The target was an AsnC family transcriptional regulator, possibly a single domain of it, with this sequence: MVRAYVLITATAGKALEVVERLRSSPGVIHADAITGEYDVIAEVEAEDIAGIGRLVVERVQSNGVLKTITCLAVQ

Its binding site combined a helical face (I49, A50, I52, G53, R54, V57), a strand running through T68, I69, T70 and L72, and the loop residues Q61 and A73 to Q75.

The binder was a 117-residue nanobody that started as: EVQLVESGGGLVQPGGSLTLSCAASGFTFSDYLMAWYRQAPGKKRELVAYINTRGSTNYMKSVKGRFTISRDNAKNSVYLQMNSLRAEDTAVYYCAAFDLNRGLEYWGQGTLVTVSS

In silico complex, binder last:
């Protein structure tokens, strides 16, 4: 399994809606609304690096998400 | 057109060393996470090591301490220094590039490494 953290810029007023959607998404371990530079952080997992990329595009980058930055977890 | 071209594979004795290189073209190399995978006969392809856009690295457990991944963004190249080679390191080694925010992936053709007495 490969793990990653995704830092998310959400549409204004949508951070909690994005968190709720992510918490029910396959491959998302945790999601929280946060303060600071980004609005949401998600911990995600997949079988491989390509799977992380697909998860981000297909499940994270949907309604309410303006920008993502994906950081693979280092062992 | 995107290309990843591996080189440096060959036959080496156990305990020996080998350097793999991968030359990239057709994309903005510095924006991509680079990785080495390997596939032994009859096994599924497995991640060996990766290096992100900022130079942070990660290794599979069995190669940590023996292999070193590095990148040279000026040469659009990624390398795998393989030391203390073992028979179980015998595989076709593949270079891969990932843009995790666009879901893009590219793969090389592979280079064969054989570790045998």
């Amino acid at each position: 399994m490969v793990r990653a953290y995704v830092l998310i810029t959400a549409t204004a007023g949508k951070a909690l809606e994005v968190v709720e959607r992510l918490r029910s998404s396959p491959g998302v371990i945790h999601a929280d609304a946060i303060t600071g530079e980004y609005d949401v952080i998600a911990e995600v997992e997949a079988e491989d690096i390509a799977g992380i990329g697909r998860l981000v595009v297909e499940r994270v980058q949907s309604n309410g998400v303006l920008k993502t930055i994906t950081c693979l977890a280092v062992q | 057109e995107v290309q990843l071209v591996e080189s440096g594979g060959g036959l080496v004795q156990p305990g020996g060393s080998l350097t793999l290189s991968c030359a990239a073209s057709g994309f903005t190399f510095s924006d991509y996470l680079m990785a080495w995978y390997r596939q032994a006969p009859g096994k599924k392809r497995e991640l060996v090591a990766y290096i992100n856009t900022r130079g942070s690295t990660n290794y599979m457990k069995s190669v940590k301490g023996r292999f070193t991944i590095s990148r040279d963004n000026a040469k659009n190249s990624v390398y795998l220094q393989m030391n203390s080679l073992r028979a179980e390191d015998t595989a076709v080694y593949y270079c891969a590039a990932f843009d995790l925010n666009r879901g893009l992936e590219y793969w090389g053709q592979g280079t064969l490494v054989t570790v045998s007495s």

Residues are numbered sequentially along each chain, not by an antibody scheme. Initially, binder L33 (CDR1), L47 (framework), Y50 (CDR2), F98 and L100 (both CDR3) covered the hydrophobic patch around target I49 and L72, while binder N58, N101 and E105 supplied polar contacts. All structures and outcomes here were predicted by computer, not measured. Each design was compared with the working design, the best up to that point.

After N101→T, the binder was predicted to match the starting design in affinity. This CDR3 position kept its backbone hydrogen bond to target Q61 but lost those to T68 and T70, suggesting that they added little net benefit. The swap was not kept.

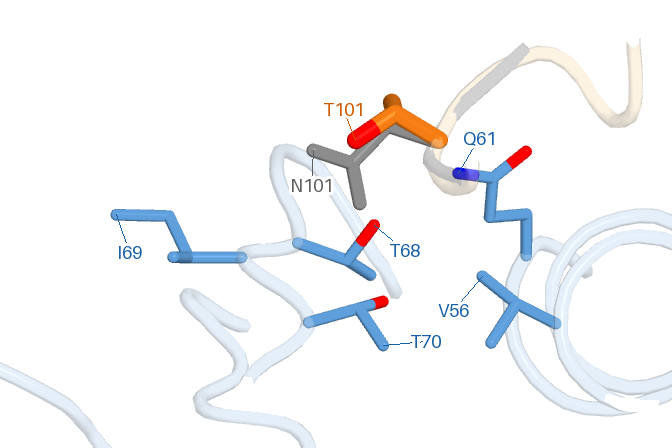
N101→T beside target Q61, T68 and T70, with the old side chain gray, the new one orange and target residues blue. Dashes in these pictures mark polar contacts in a single prediction; the description keeps to bonds found in a majority of the models.

The paired CDR3 swaps L100→N and G103→Q sharply reduced predicted target engagement. L100 had rested against target I49, G53, T70 and L72, while G103 grazed G53 and V57. The variant could not be placed reliably and was dropped. A polar amide in a hydrophobic patch, crowding at 103, or both may have been responsible.

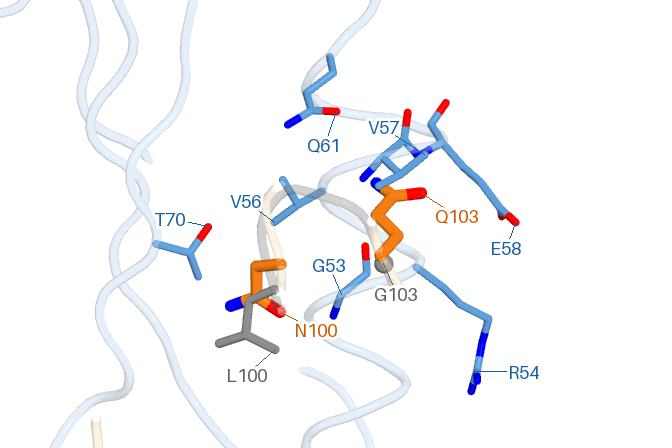
L100→N and G103→Q overlaid on the earlier pose, near target G53, V57 and T70.

G103→A was classed as affinity-enhancing in the predictions. Where glycine had only skimmed the helix, alanine sat against target G53, R54 and V57. Its methyl group probably filled space left by the missing side chain of target G53, and may also have stiffened the loop. This became the working design.

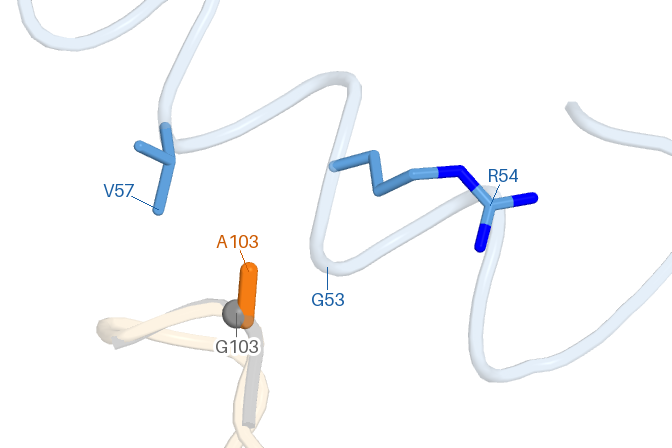
G103→A beside target G53, R54 and V57.

With E105→F in place, the target was predicted to be engaged far less well than by the working design. The ring touched target A50, G53 and R54, but the salt bridge to R54 disappeared and binder A103 lost contact with G53. Nonpolar contact apparently could not replace the charge pair, and E105 stayed.

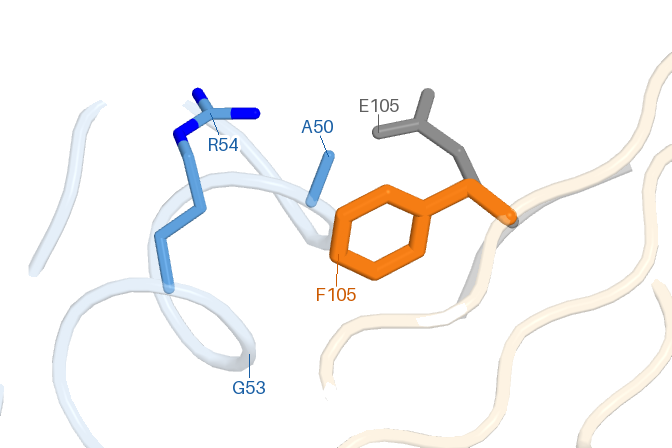
E105→F beside target A50, G53 and R54.

After A103→M, the binder showed a large loss in predicted affinity. Alanine had fitted against target G53, R54 and V57, whereas the methionine variant gave no dependable binding arrangement. The longer side chain may have had too little room, and it was rejected.

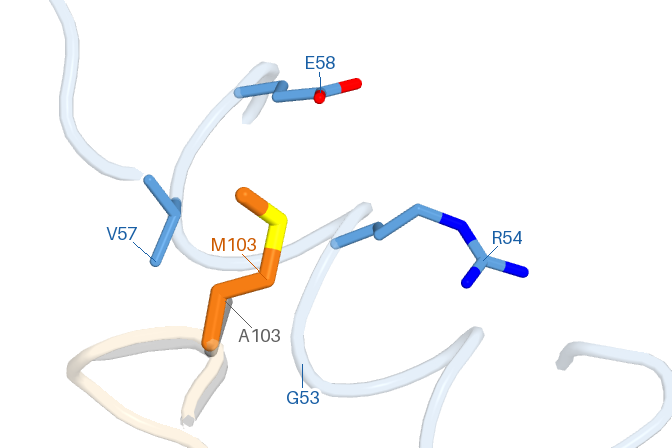
A103→M near target G53, R54, V57 and E58.

The computed effect of A103→Q was reduced target engagement. Glutamine kept contact only with target V57, and binder N101 lost its hydrogen bonds to Q61, T68 and T70, although binder S56 newly reached V74. Extra bulk at 103 seemed to displace the loop, so alanine remained.

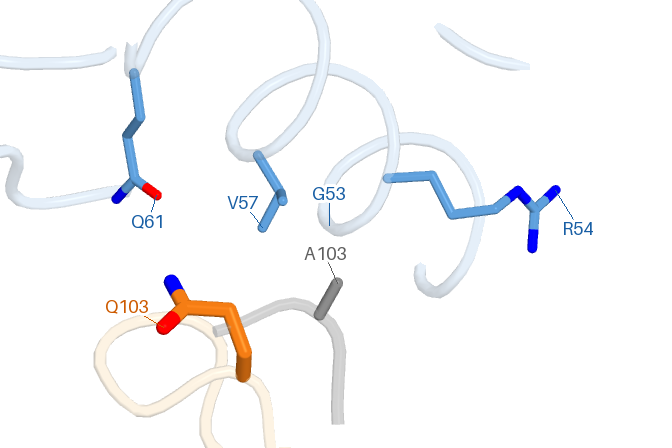
A103→Q near target G53, R54, V57 and Q61.

N101→T, now alongside A103, was predicted to be affinity-neutral. Threonine again preserved the backbone bond to target Q61 while giving up the bonds to T68 and T70, supporting the inference that these were dispensable. The working design kept N101.

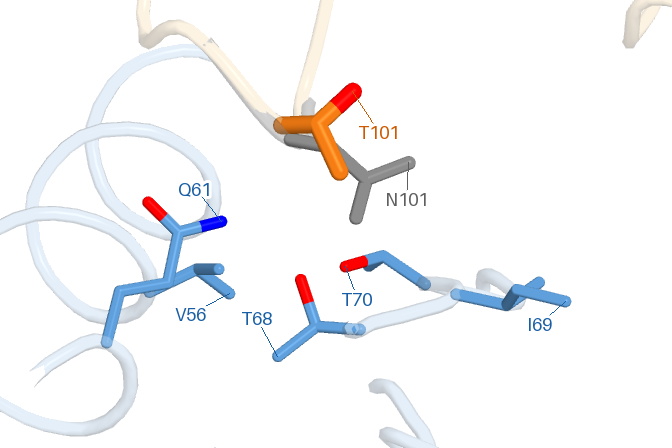
N101→T beside target Q61, T68, I69 and T70.

With L100→I in place, modelled engagement was about as good as in the working design. Isoleucine retained target I49, T70 and L72 and added I52. Binder N101 gained a hydrogen bond to the target T68 backbone, while binder Y50 lost contact with I49. An aliphatic side chain of equal size appeared interchangeable here, and leucine stayed.

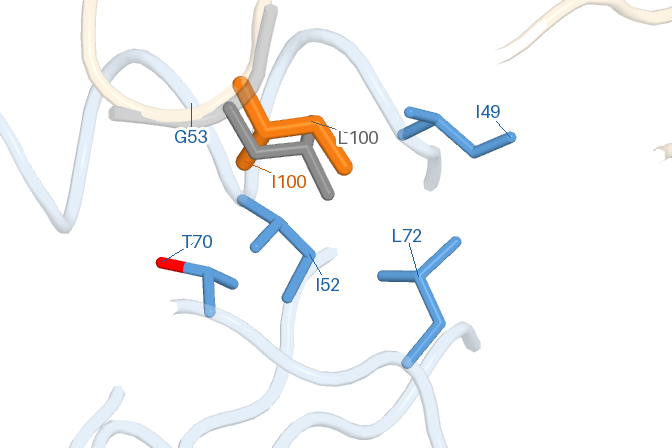
L100→I among target I49, I52, T70 and L72.

After the CDR2 swaps Y50→W and N58→D, the binder showed a gain in predicted affinity. Tryptophan gave up tyrosine's hydrogen bond to the target A73 backbone but extended its coverage from I49 and L72 to V74. Aspartate preserved the contact with target V74 and the bond to the Q75 backbone, and also nestled against Q75. Broader coverage of this loop plausibly helped, though neither swap could be credited alone. Both entered the working design.

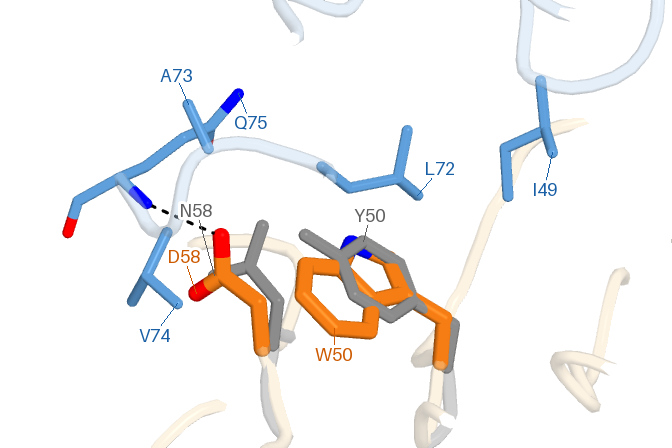
Y50→W and N58→D beside target I49 and L72 to Q75.

L100→F greatly reduced computed target engagement. The ring added target I52 and G53 to leucine's contacts, while binder N101 lost its hydrogen bonds to T70. Since threonine at 101 had shed those bonds harmlessly, a poor fit of the rigid, bulky ring was the likelier cause. L100 was retained.

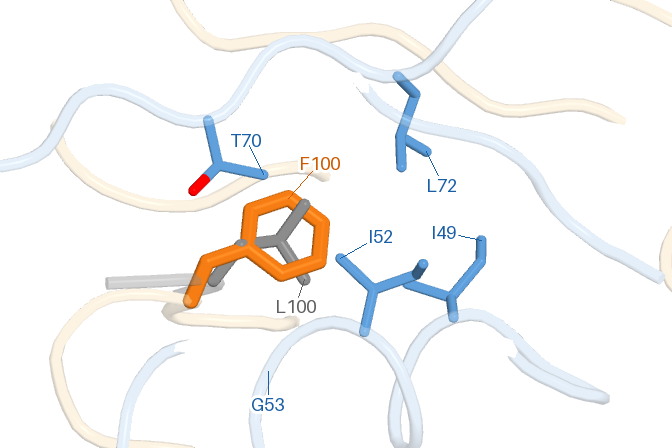
L100→F among target I49, I52, G53, T70 and L72.

The design combining W50→I and D58→L was predicted to be strongly affinity-reducing. Isoleucine reached target I49 but not L72 or V74, and leucine kept V74 but lost Q75, including the hydrogen bond. Binder L33 also lost I49, while L100 gained G53. Removing either the aromatic surface or the polar group could explain the decline, and neither swap was kept.

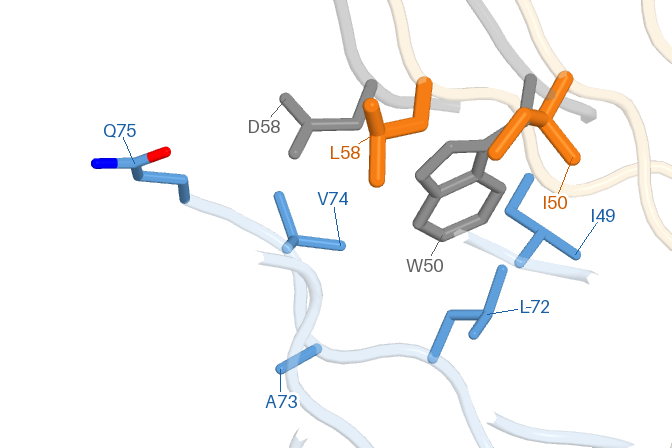
W50→I and D58→L near target I49, L72, V74 and Q75.

With F98→I in place, the target was expected to be held far more weakly. Phenylalanine had spanned target I49 and A50, but isoleucine met only I49. Binder L100 gained I52, and N101 lost its bond to the T70 backbone. The shorter, branched side chain probably covered this end of the helix poorly, and it was discarded.

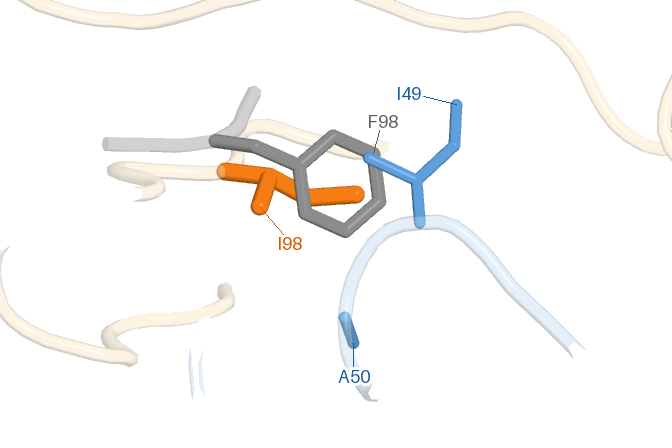
F98→I beside target I49 and A50.

After F98→S, predicted affinity fell steeply. Serine scarcely reached target I49, and the salt bridge between binder E105 and target R54 was lost, although binder L100 gained I52. The phenyl ring, which was retained, may both cover the helix and help position its neighbors.

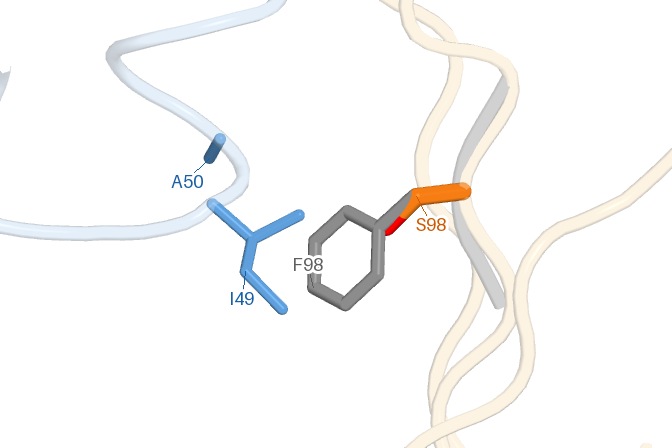
F98→S beside target I49 and A50.

Together, F98→L and E105→Q left modelled engagement much reduced. Leucine still contacted target I49 and A50, and binder L100 gained G53, but neutral glutamine merely brushed A50 and R54 and formed no salt bridge. Loss of the charge, the ring or both may have mattered. The working design was unchanged.

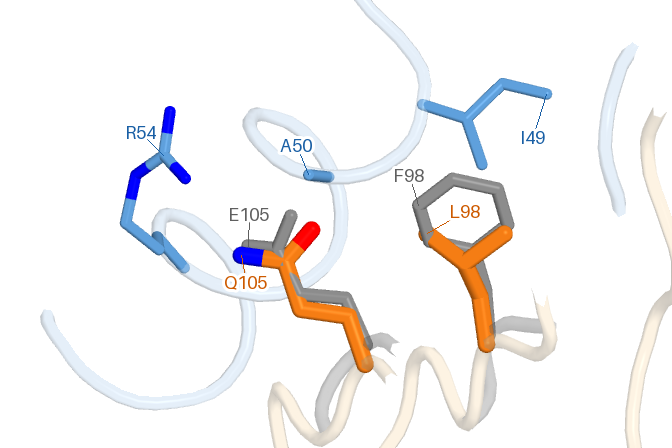
F98→L and E105→Q near target I49, A50 and R54.

D58→N with R102→L was classed as strongly affinity-reducing in the predictions. D58 had engaged target V74 and Q75, whereas R102 in CDR3 lay just within reach of V57. No trustworthy complex emerged, so contacts could not explain the result or separate the swaps. Both were dropped.

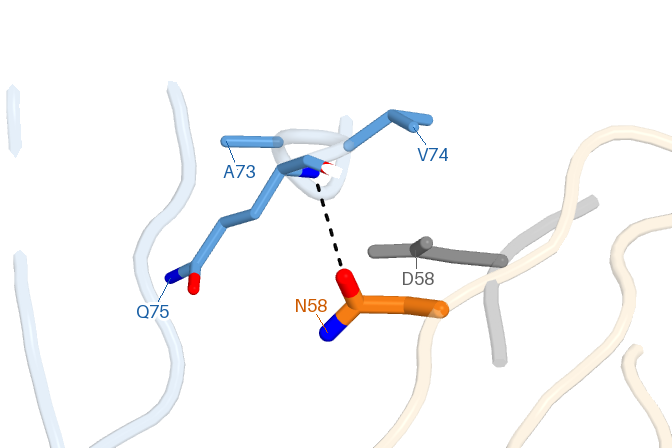
D58→N near target A73, V74 and Q75.

With W50→F in place, the target was predicted to be engaged about as well as before. Phenylalanine covered the same target residues, I49, L72 and V74, suggesting that an aromatic face mattered more than the indole itself. W50 stayed.

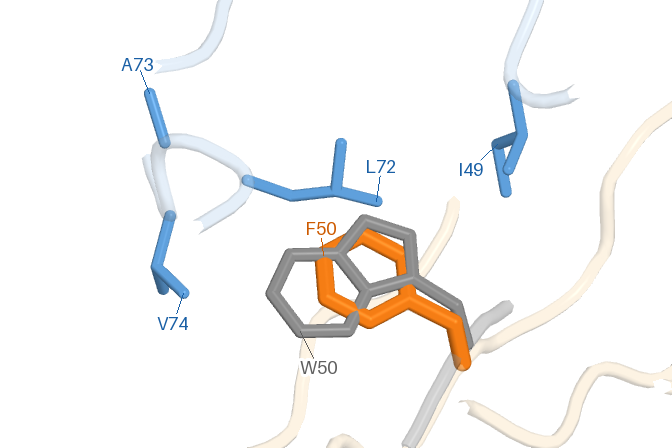
W50→F beside target I49, L72 and V74.

After N101→D, the binder gained predicted affinity over the working design. Aspartate kept the hydrogen bonds to target Q61, T68 and T70 and now lay closely against T68, I69 and T70, while binder L100 gained I52. Given the neutral results with threonine, the benefit may have come from the carboxylate, a good partner for threonine hydroxyls, seating the loop more snugly on the strand. The swap was kept.

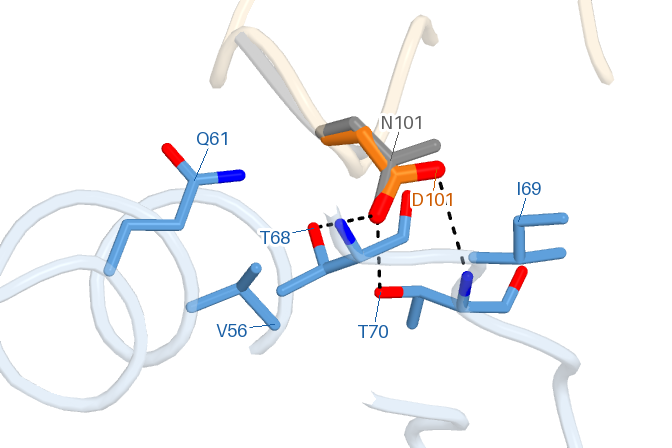
N101→D beside target Q61, T68, I69 and T70.

The best design overall carried Y50→W, N58→D, N101→D and G103→A, had a confidently modelled interface, and was predicted to bind far better than the start. Its sequence was: EVQLVESGGGLVQPGGSLTLSCAASGFTFSDYLMAWYRQAPGKKRELVAWINTRGSTDYMKSVKGRFTISRDNAKNSVYLQMNSLRAEDTAVYYCAAFDLDRALEYWGQGTLVTVSS

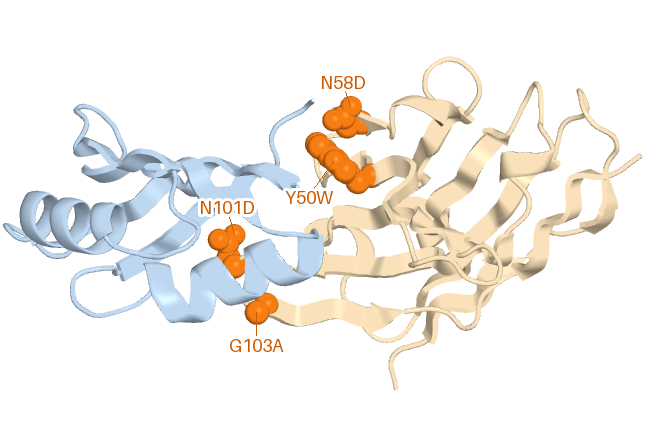
The final complex, with the target pale blue, the binder pale orange and side chains that differ from the start as orange spheres.

Overall, the predictions favored a hydrophobic center over target I49 and L72. Supported by L33 and L47, the binder did best with tryptophan or phenylalanine at 50, phenylalanine at 98, and leucine or isoleucine at 100. Around that center, they favored a small alanine at 103 against target G53 and V57, aspartate at 101 along T68 to T70, and glutamate at 105 paired with R54. Aspartate at 58 suited target V74 and Q75, though its contribution was never isolated. The changes to avoid were long side chains at binder 103, an aromatic ring at 100, smaller residues at 98, and loss of the negative charge at 105.